A binder for the BolA family transcriptional regulator from Pseudomonadota faced a site of mixed chemistry. A helical surface presented leucines beside glutamine, arginine and tyrosine, while neighbouring strands offered backbone groups, a hydroxyl and charges of both signs. The problem was to cover the nonpolar parts without leaving polar groups unpaired.

Target sequence: MHPDEIKKMIESNIPDSEVVVTGDGRHFEATVISSLFEGMSLLARQRHVYGTLGDNIHNGNIHALSIKAKTPSDRT

Starting minibinder, 81 residues: SSSIEDLVREILKLIEELLEEMGEPIYLDPKVYESSEVLEIAEEVIEEAKNKGNPSEKTKEIIEKLEDLMEELKEAAEEED

All structures and binding effects described here, however plausible, were computed and not measured.

The binder's loop around Ile26–Tyr33 lay across target Gln46, Arg47, Tyr50 and Ser66, and its second helix covered target Leu42 and Leu43. Each mutant was compared with the parent, the best design up to that point. Residues belong to the binder unless assigned to the target.

Judged against the parent, p.Tyr33Gln/p.Ile41Trp conferred greatly diminished predicted binding. Tyr33 had rested on target Leu42 and hydrogen-bonded to target Gln46; glutamine made only glancing contact. Trp41 kept the target leucines covered and reached target Gln46, apparently without compensating.

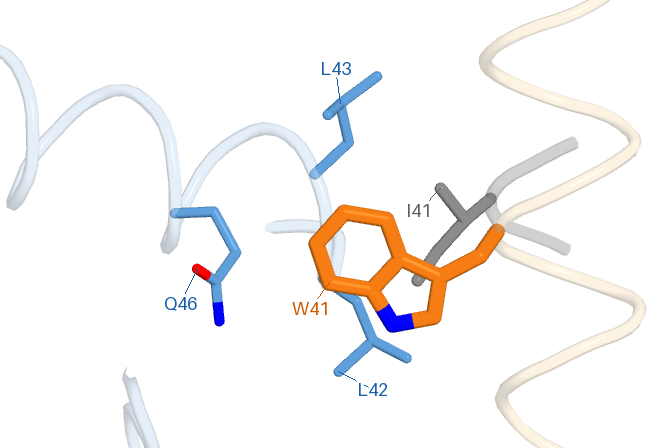
Replacement p.Ile41Trp beside target Leu42, Leu43 and Gln46, with the old side chain gray, the new one orange and target residues blue. Here and below, any dashes link polar atoms that lie close in one sampled model; the text goes by what most predictions agree on, which may be fewer bonds.

One would have expected p.Tyr27Ile/p.Glu44Trp to bind far more weakly than the parent. No reliable complex was modelled. The replacements removed a ring lying on target Leu65 and Ser66 and a carboxylate hydrogen-bonded to target Ser41; either could have mattered.

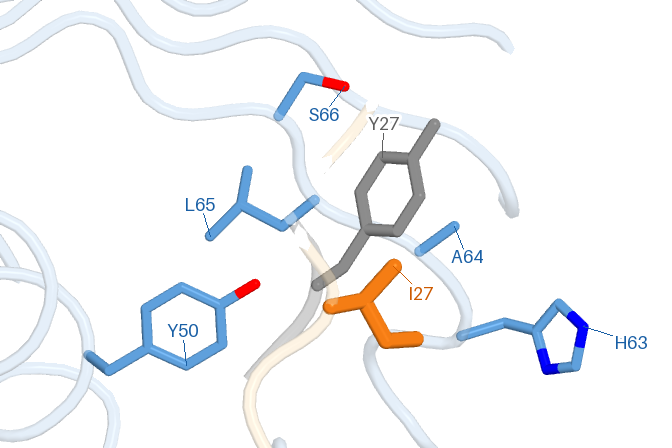
Replacement p.Tyr27Ile beside target Tyr50, Leu65 and Ser66.

In this binder, p.Pro25Lys/p.Tyr27Trp/p.Glu37Tyr reduced predicted binding. Trp27 preserved the backbone hydrogen bond to target Tyr50, and Tyr37 still touched target Leu42. Flexible Lys25, however, only grazed target His58, where proline had nestled, a possible source of the loss.

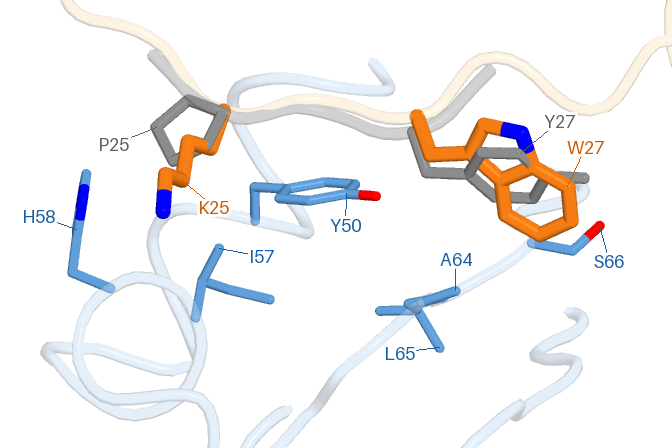
Replacements p.Tyr27Trp and p.Pro25Lys near target Tyr50, His58 and Ser66.

Relative to the parent, p.Glu24Val/p.Tyr27Arg/p.Glu37Pro/p.Glu44Ile gave much poorer predicted binding. Its placement on the target was uncertain. Gone were the ring at 27 and the acids that had paired with target Arg47 and Ser41, while proline may have strained the second helix.

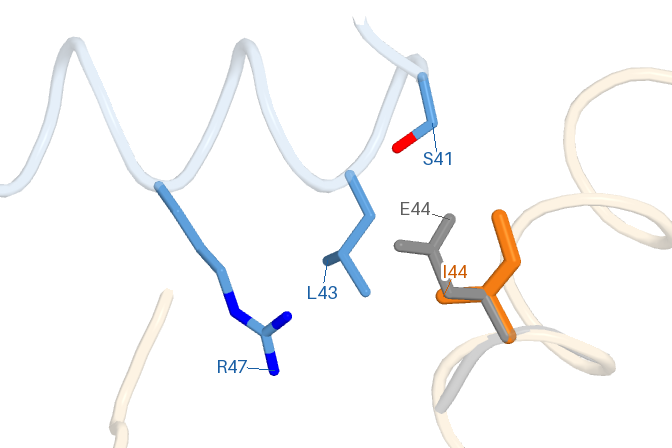
Replacement p.Glu44Ile, laid onto the parent's pose, beside target Ser41, Leu43 and Arg47.

The p.Gly23Asn/p.Pro25Val/p.Asp29Leu/p.Glu44Trp mutant was expected to bind far less tightly. It found no convincing orientation. Leucine and tryptophan could not reproduce the acids' hydrogen bonds to target Ser66 and Ser41, and losing glycine and proline may have reshaped the loop.

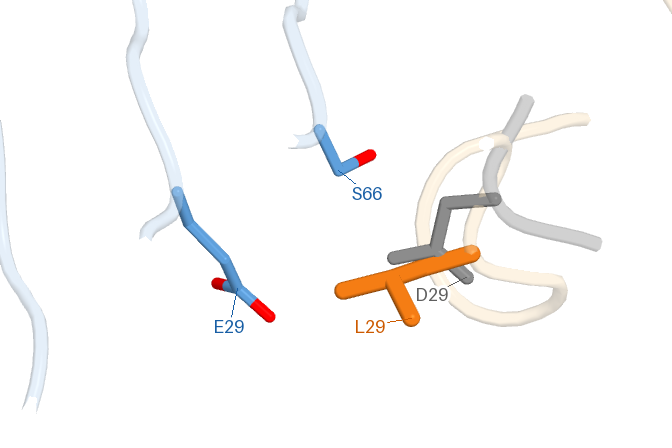
Replacement p.Asp29Leu beside target Glu29 and Ser66.

Introducing p.Glu24Gln/p.Asp29Glu/p.Glu40Gln/p.Glu44Ala sharply reduced predicted binding. Although mostly conservative, the replacements left no dependable model of the complex. Gln24 lacked the charge for a salt bridge with target Arg47, and Ala44 had no side-chain acceptor for target Ser41.

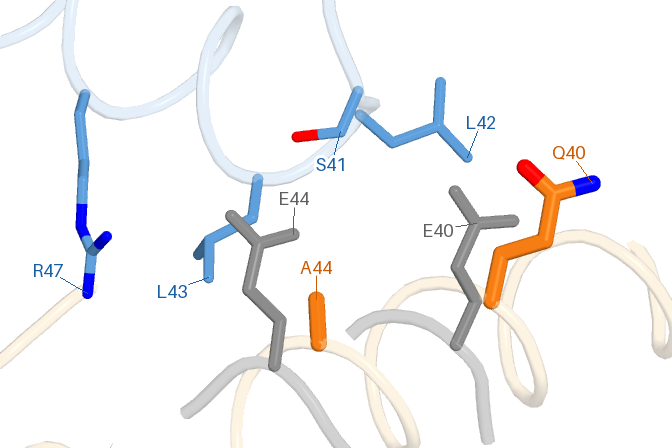
Replacements p.Glu44Ala and p.Glu40Gln near target Ser41, Leu42 and Leu43.

Judged against the parent, p.Val32Asn/p.Glu79Ala conferred improved predicted binding. Valine had merely brushed the target's strand. Asparagine, whose amide both donates and accepts, hydrogen-bonded to target Ser66 and the backbone of target Ile67, and lay against target Lys68. Lys31 also gained a salt bridge with target Glu29. Position 79 made no lasting contact, so Asn32 was the likelier cause. This mutant became the parent.

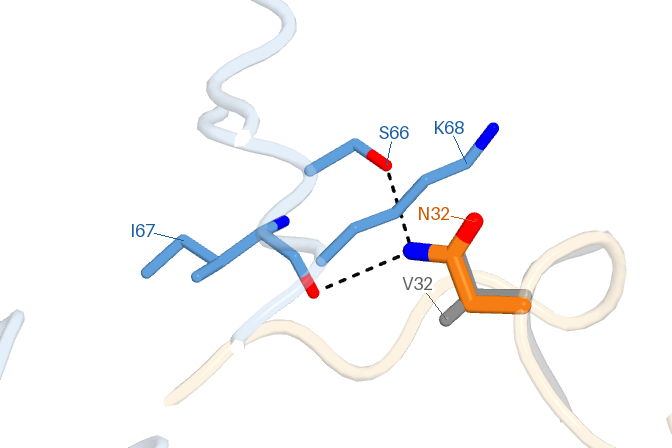
Replacement p.Val32Asn beside target Ser66, Ile67 and Lys68.

One would have expected p.Ile26Asn/p.Leu28Val to bind much more weakly. No trustworthy arrangement emerged. Ile26 had covered target Arg47 and Tyr50, and Leu28 target Gln46; a polar amide and a shorter branch presumably filled that space poorly.

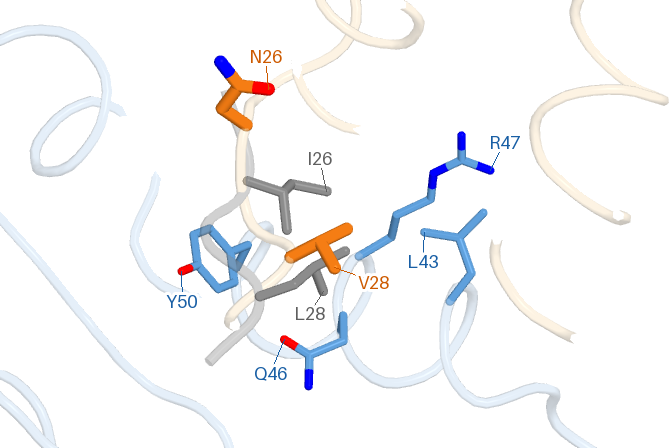
Replacements p.Ile26Asn and p.Leu28Val near target Gln46, Arg47 and Tyr50.

In this binder, p.Glu5Ala/p.Glu48Asp/p.Lys65Arg boosted predicted binding. The shorter Asp48 retained the salt bridge to target Arg47, and positions 5 and 65 stayed clear of the target. The contacts did not explain the gain. All three replacements were carried forward.

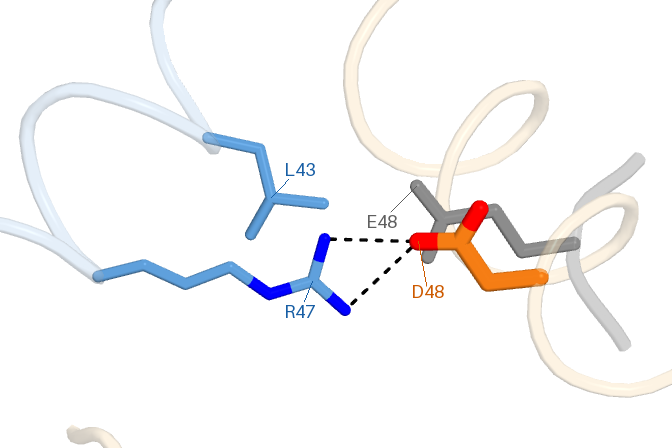
Replacement p.Glu48Asp beside target Leu43 and Arg47.

Compared with the parent, p.Leu19Gln/p.Gly23Arg/p.Asn32Asp conferred markedly diminished predicted binding. Aspartate, lacking the amide donor, lost Asn32's hydrogen bonds and brought a like charge near target Glu29. Gln19 also gave up leucine's nonpolar contact with target Leu43, so the cost may have been shared.

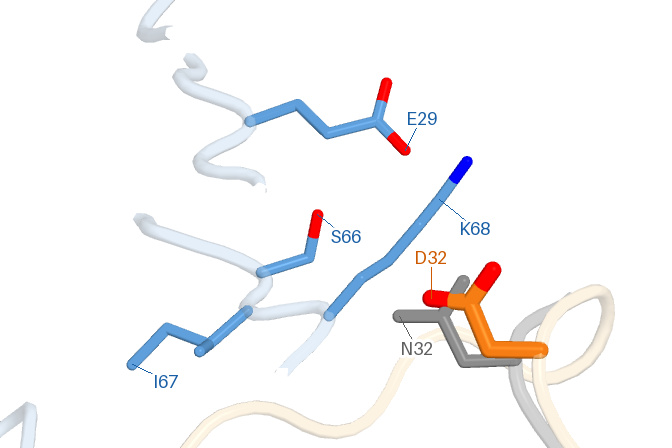
Replacement p.Asn32Asp beside target Glu29, Ser66, Ile67 and Lys68.

The p.Glu20Lys/p.Asp29Pro mutant was expected to bind about as tightly as the parent, which was retained. Lys20 lay outside the interface. Pro29 still touched target Ser66, but the hydrogen bonds from positions 29 and 32 disappeared. Removing an acid close to target Glu29 may have offset this.

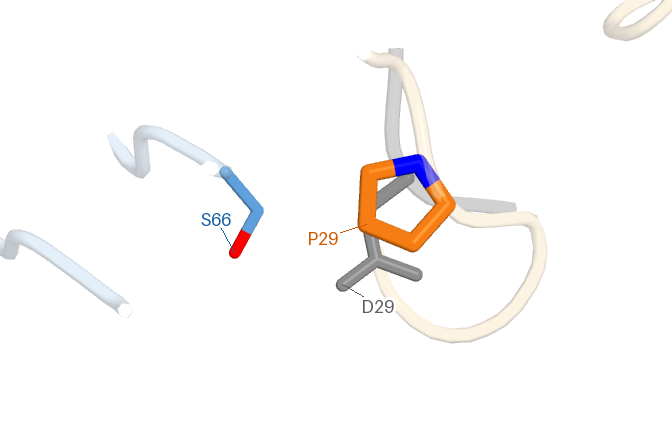
Replacement p.Asp29Pro beside target Ser66.

The combination p.Tyr27Val/p.Tyr33Arg/p.Asp48Trp severely reduced predicted binding. The binder could not be placed with confidence. It had lost the loop's aromatic rings along with an acidic partner of target Arg47, and their contributions could not be separated.

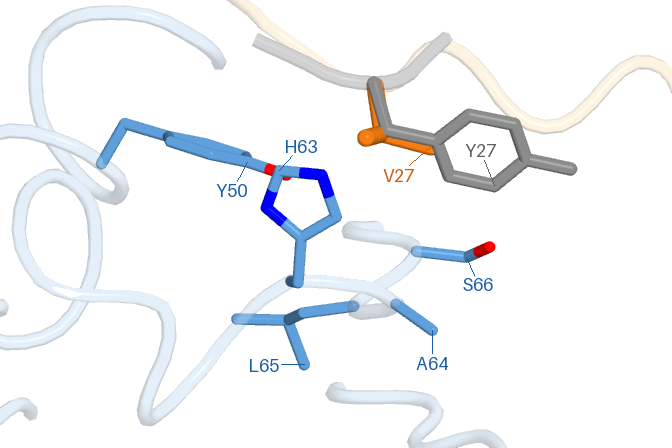
Replacement p.Tyr27Val beside target Tyr50, Ala64 and Ser66.

Against the parent, p.Glu24Tyr/p.Tyr27Met/p.Glu37Phe conferred far poorer predicted binding. Again no credible complex formed. Tyr24 could not form a salt bridge with target Arg47, and methionine, though nonpolar, perhaps lacked the flat face needed against the target's strand.

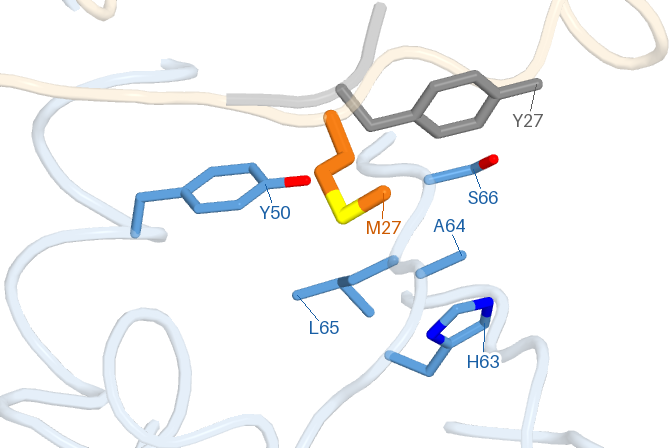
Replacement p.Tyr27Met beside target Tyr50, Ala64 and Ser66.

One would have expected p.Ser3Arg/p.Tyr33Phe/p.Glu43Arg/p.Lys52Ala to bind more tightly. Phe33 rested on target Gln46, giving up tyrosine's hydrogen bond and its contact with target Leu42. The hydroxyl thus seemed dispensable, but the gain remained unexplained, since the other replacements made no persistent contact. This mutant became the parent.

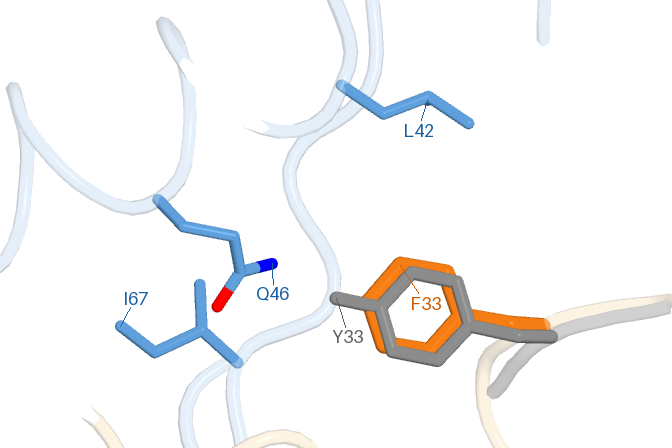
Replacement p.Tyr33Phe beside target Leu42, Gln46 and Ile67.

In this binder, p.Asp29Thr/p.Glu44Phe reduced predicted binding. The new side chains still touched target Ser66 and Ser41, respectively, but no longer hydrogen-bonded to them. Ile41 also left target Leu43, and a new hydrogen bond from Glu40 to the backbone of target Leu42 apparently fell short of compensating.

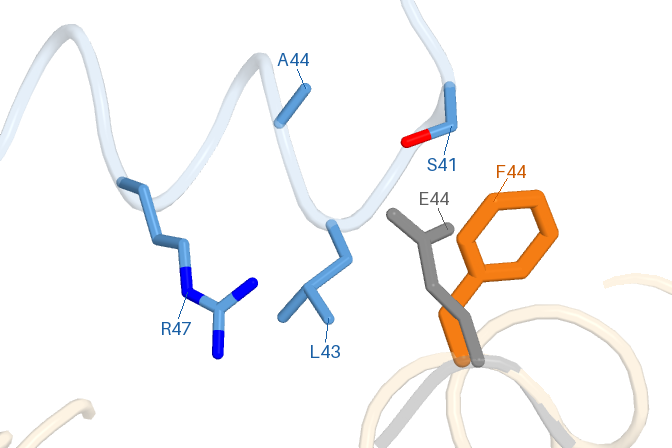
Replacement p.Glu44Phe beside target Ser41, Leu43 and Arg47.

Judged against the parent, p.Tyr27Phe/p.Asp29Gln/p.Asn32Ile/p.Val45Ala conferred diminished predicted binding. Phe27 and Gln29 preserved the hydrogen bonds to target Tyr50 and Ser66. The loss more probably arose from Ile32, whose side chain could not hydrogen-bond to the strand, or Ala45, which scarcely reached target Leu43.

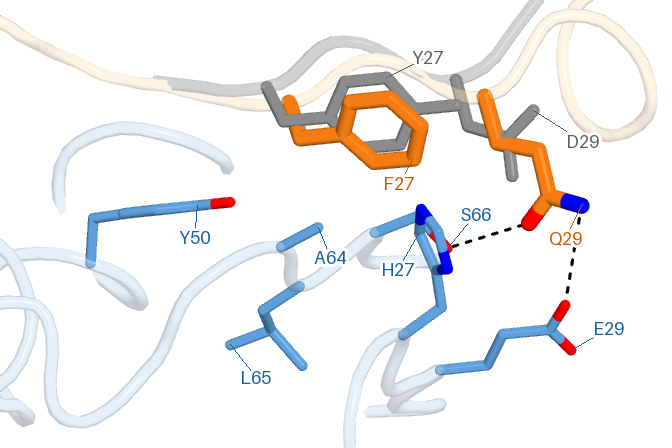
Replacements p.Tyr27Phe and p.Asp29Gln near target Glu29, Tyr50 and Ser66.

The p.Met22Ala/p.Ile26Leu/p.Leu28Asn/p.Val45Ala mutant was expected to bind far more weakly. Leu26 shifted from target Arg47 toward target Gln46, to which Asn28 now hydrogen-bonded. Meanwhile Ala45 and Leu19 fell away from target Leu43, suggesting that polar pairing could not repay lost nonpolar cover.

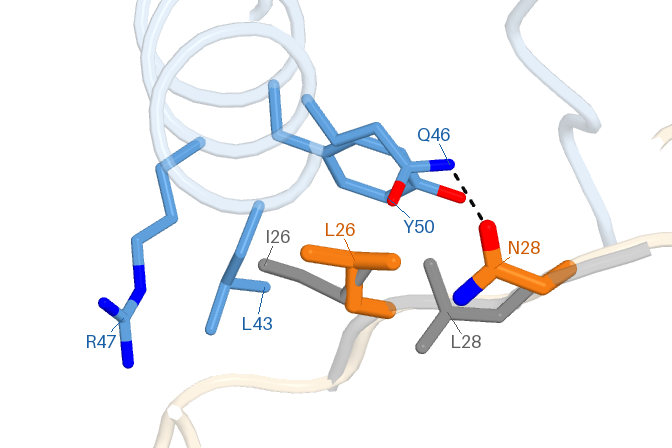
Replacements p.Ile26Leu and p.Leu28Asn near target Gln46, Arg47 and Tyr50.

Introducing p.Glu24Asp/p.Ile26Val/p.Phe33Val greatly reduced predicted binding. Asp24 kept the salt bridge to target Arg47, and Val26 still met target Arg47 and Tyr50. Val33, however, lost touch with the target, while Leu19 and Glu37 left the target leucines. Shorter side chains probably loosened the fit.

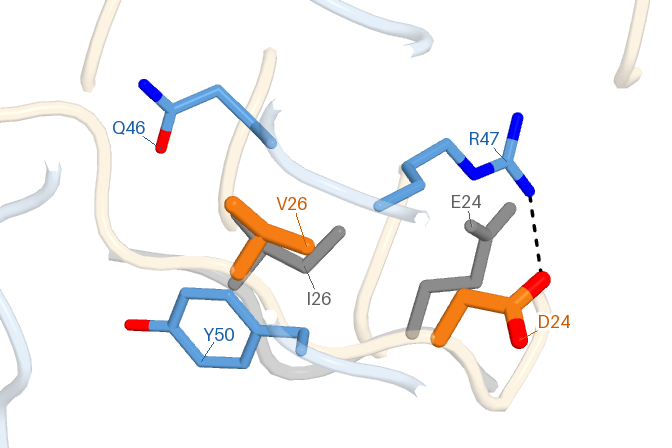
Replacements p.Ile26Val and p.Glu24Asp near target Gln46, Arg47 and Tyr50.

Relative to the parent, p.Ile26Val/p.Phe33Gln conferred much weaker predicted binding. Val26 held only target Tyr50, and Gln33 abandoned target Gln46. Hydrogen bonds from Asp29 and Asn32 to the strand also lapsed, as though the larger nonpolar side chains had been positioning the loop.

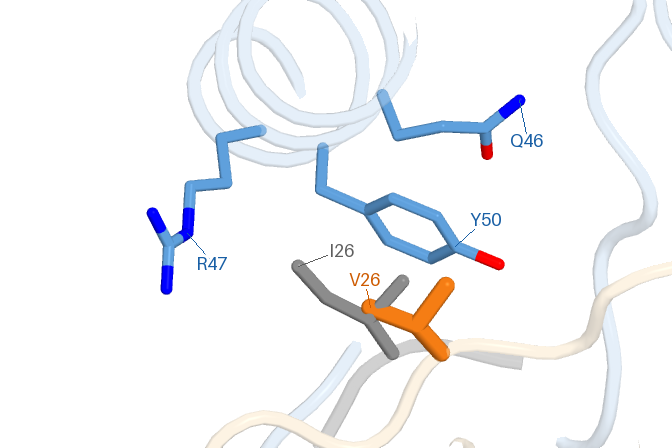
Replacement p.Ile26Val beside target Gln46, Arg47 and Tyr50.

The best design was therefore p.Ser3Arg/p.Glu5Ala/p.Val32Asn/p.Tyr33Phe/p.Glu43Arg/p.Glu48Asp/p.Lys52Ala/p.Lys65Arg/p.Glu79Ala, predicted to bind far better than the starting binder, through a confidently modelled interface.

Final sequence: SSRIADLVREILKLIEELLEEMGEPIYLDPKNFESSEVLEIAREVIEDAKNAGNPSEKTKEIIERLEDLMEELKEAAEAED

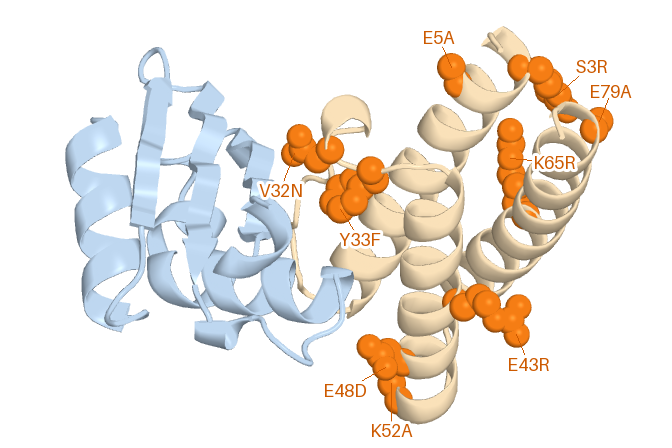
The final complex, with the target pale blue, the binder pale orange and side chains differing from the start as orange spheres.

Because replacements always came in groups, the preferences at single positions remained inferences. The predictions favored nonpolar cover for target Leu42 and Leu43 from Leu19, Ile41 and Val45, with Ile26 against target Arg47 and Tyr50 and Leu28 against target Gln46. They favored aromatic rings at 27, preferably tyrosine, and at 33, where phenylalanine sufficed. Around this core they favored acids at 24 and 48 for target Arg47, Glu44 for target Ser41, Lys31 for target Glu29, and a neutral amide at 32 for target Ser66 and the Ile67 backbone. Position 29 tolerated proline as well as aspartate. The changes to avoid were removing the ring at 27 or 33, shrinking the nonpolar core or making it polar, stripping the acids at 24 and 44, and placing a negative charge at 32, close to target Glu29.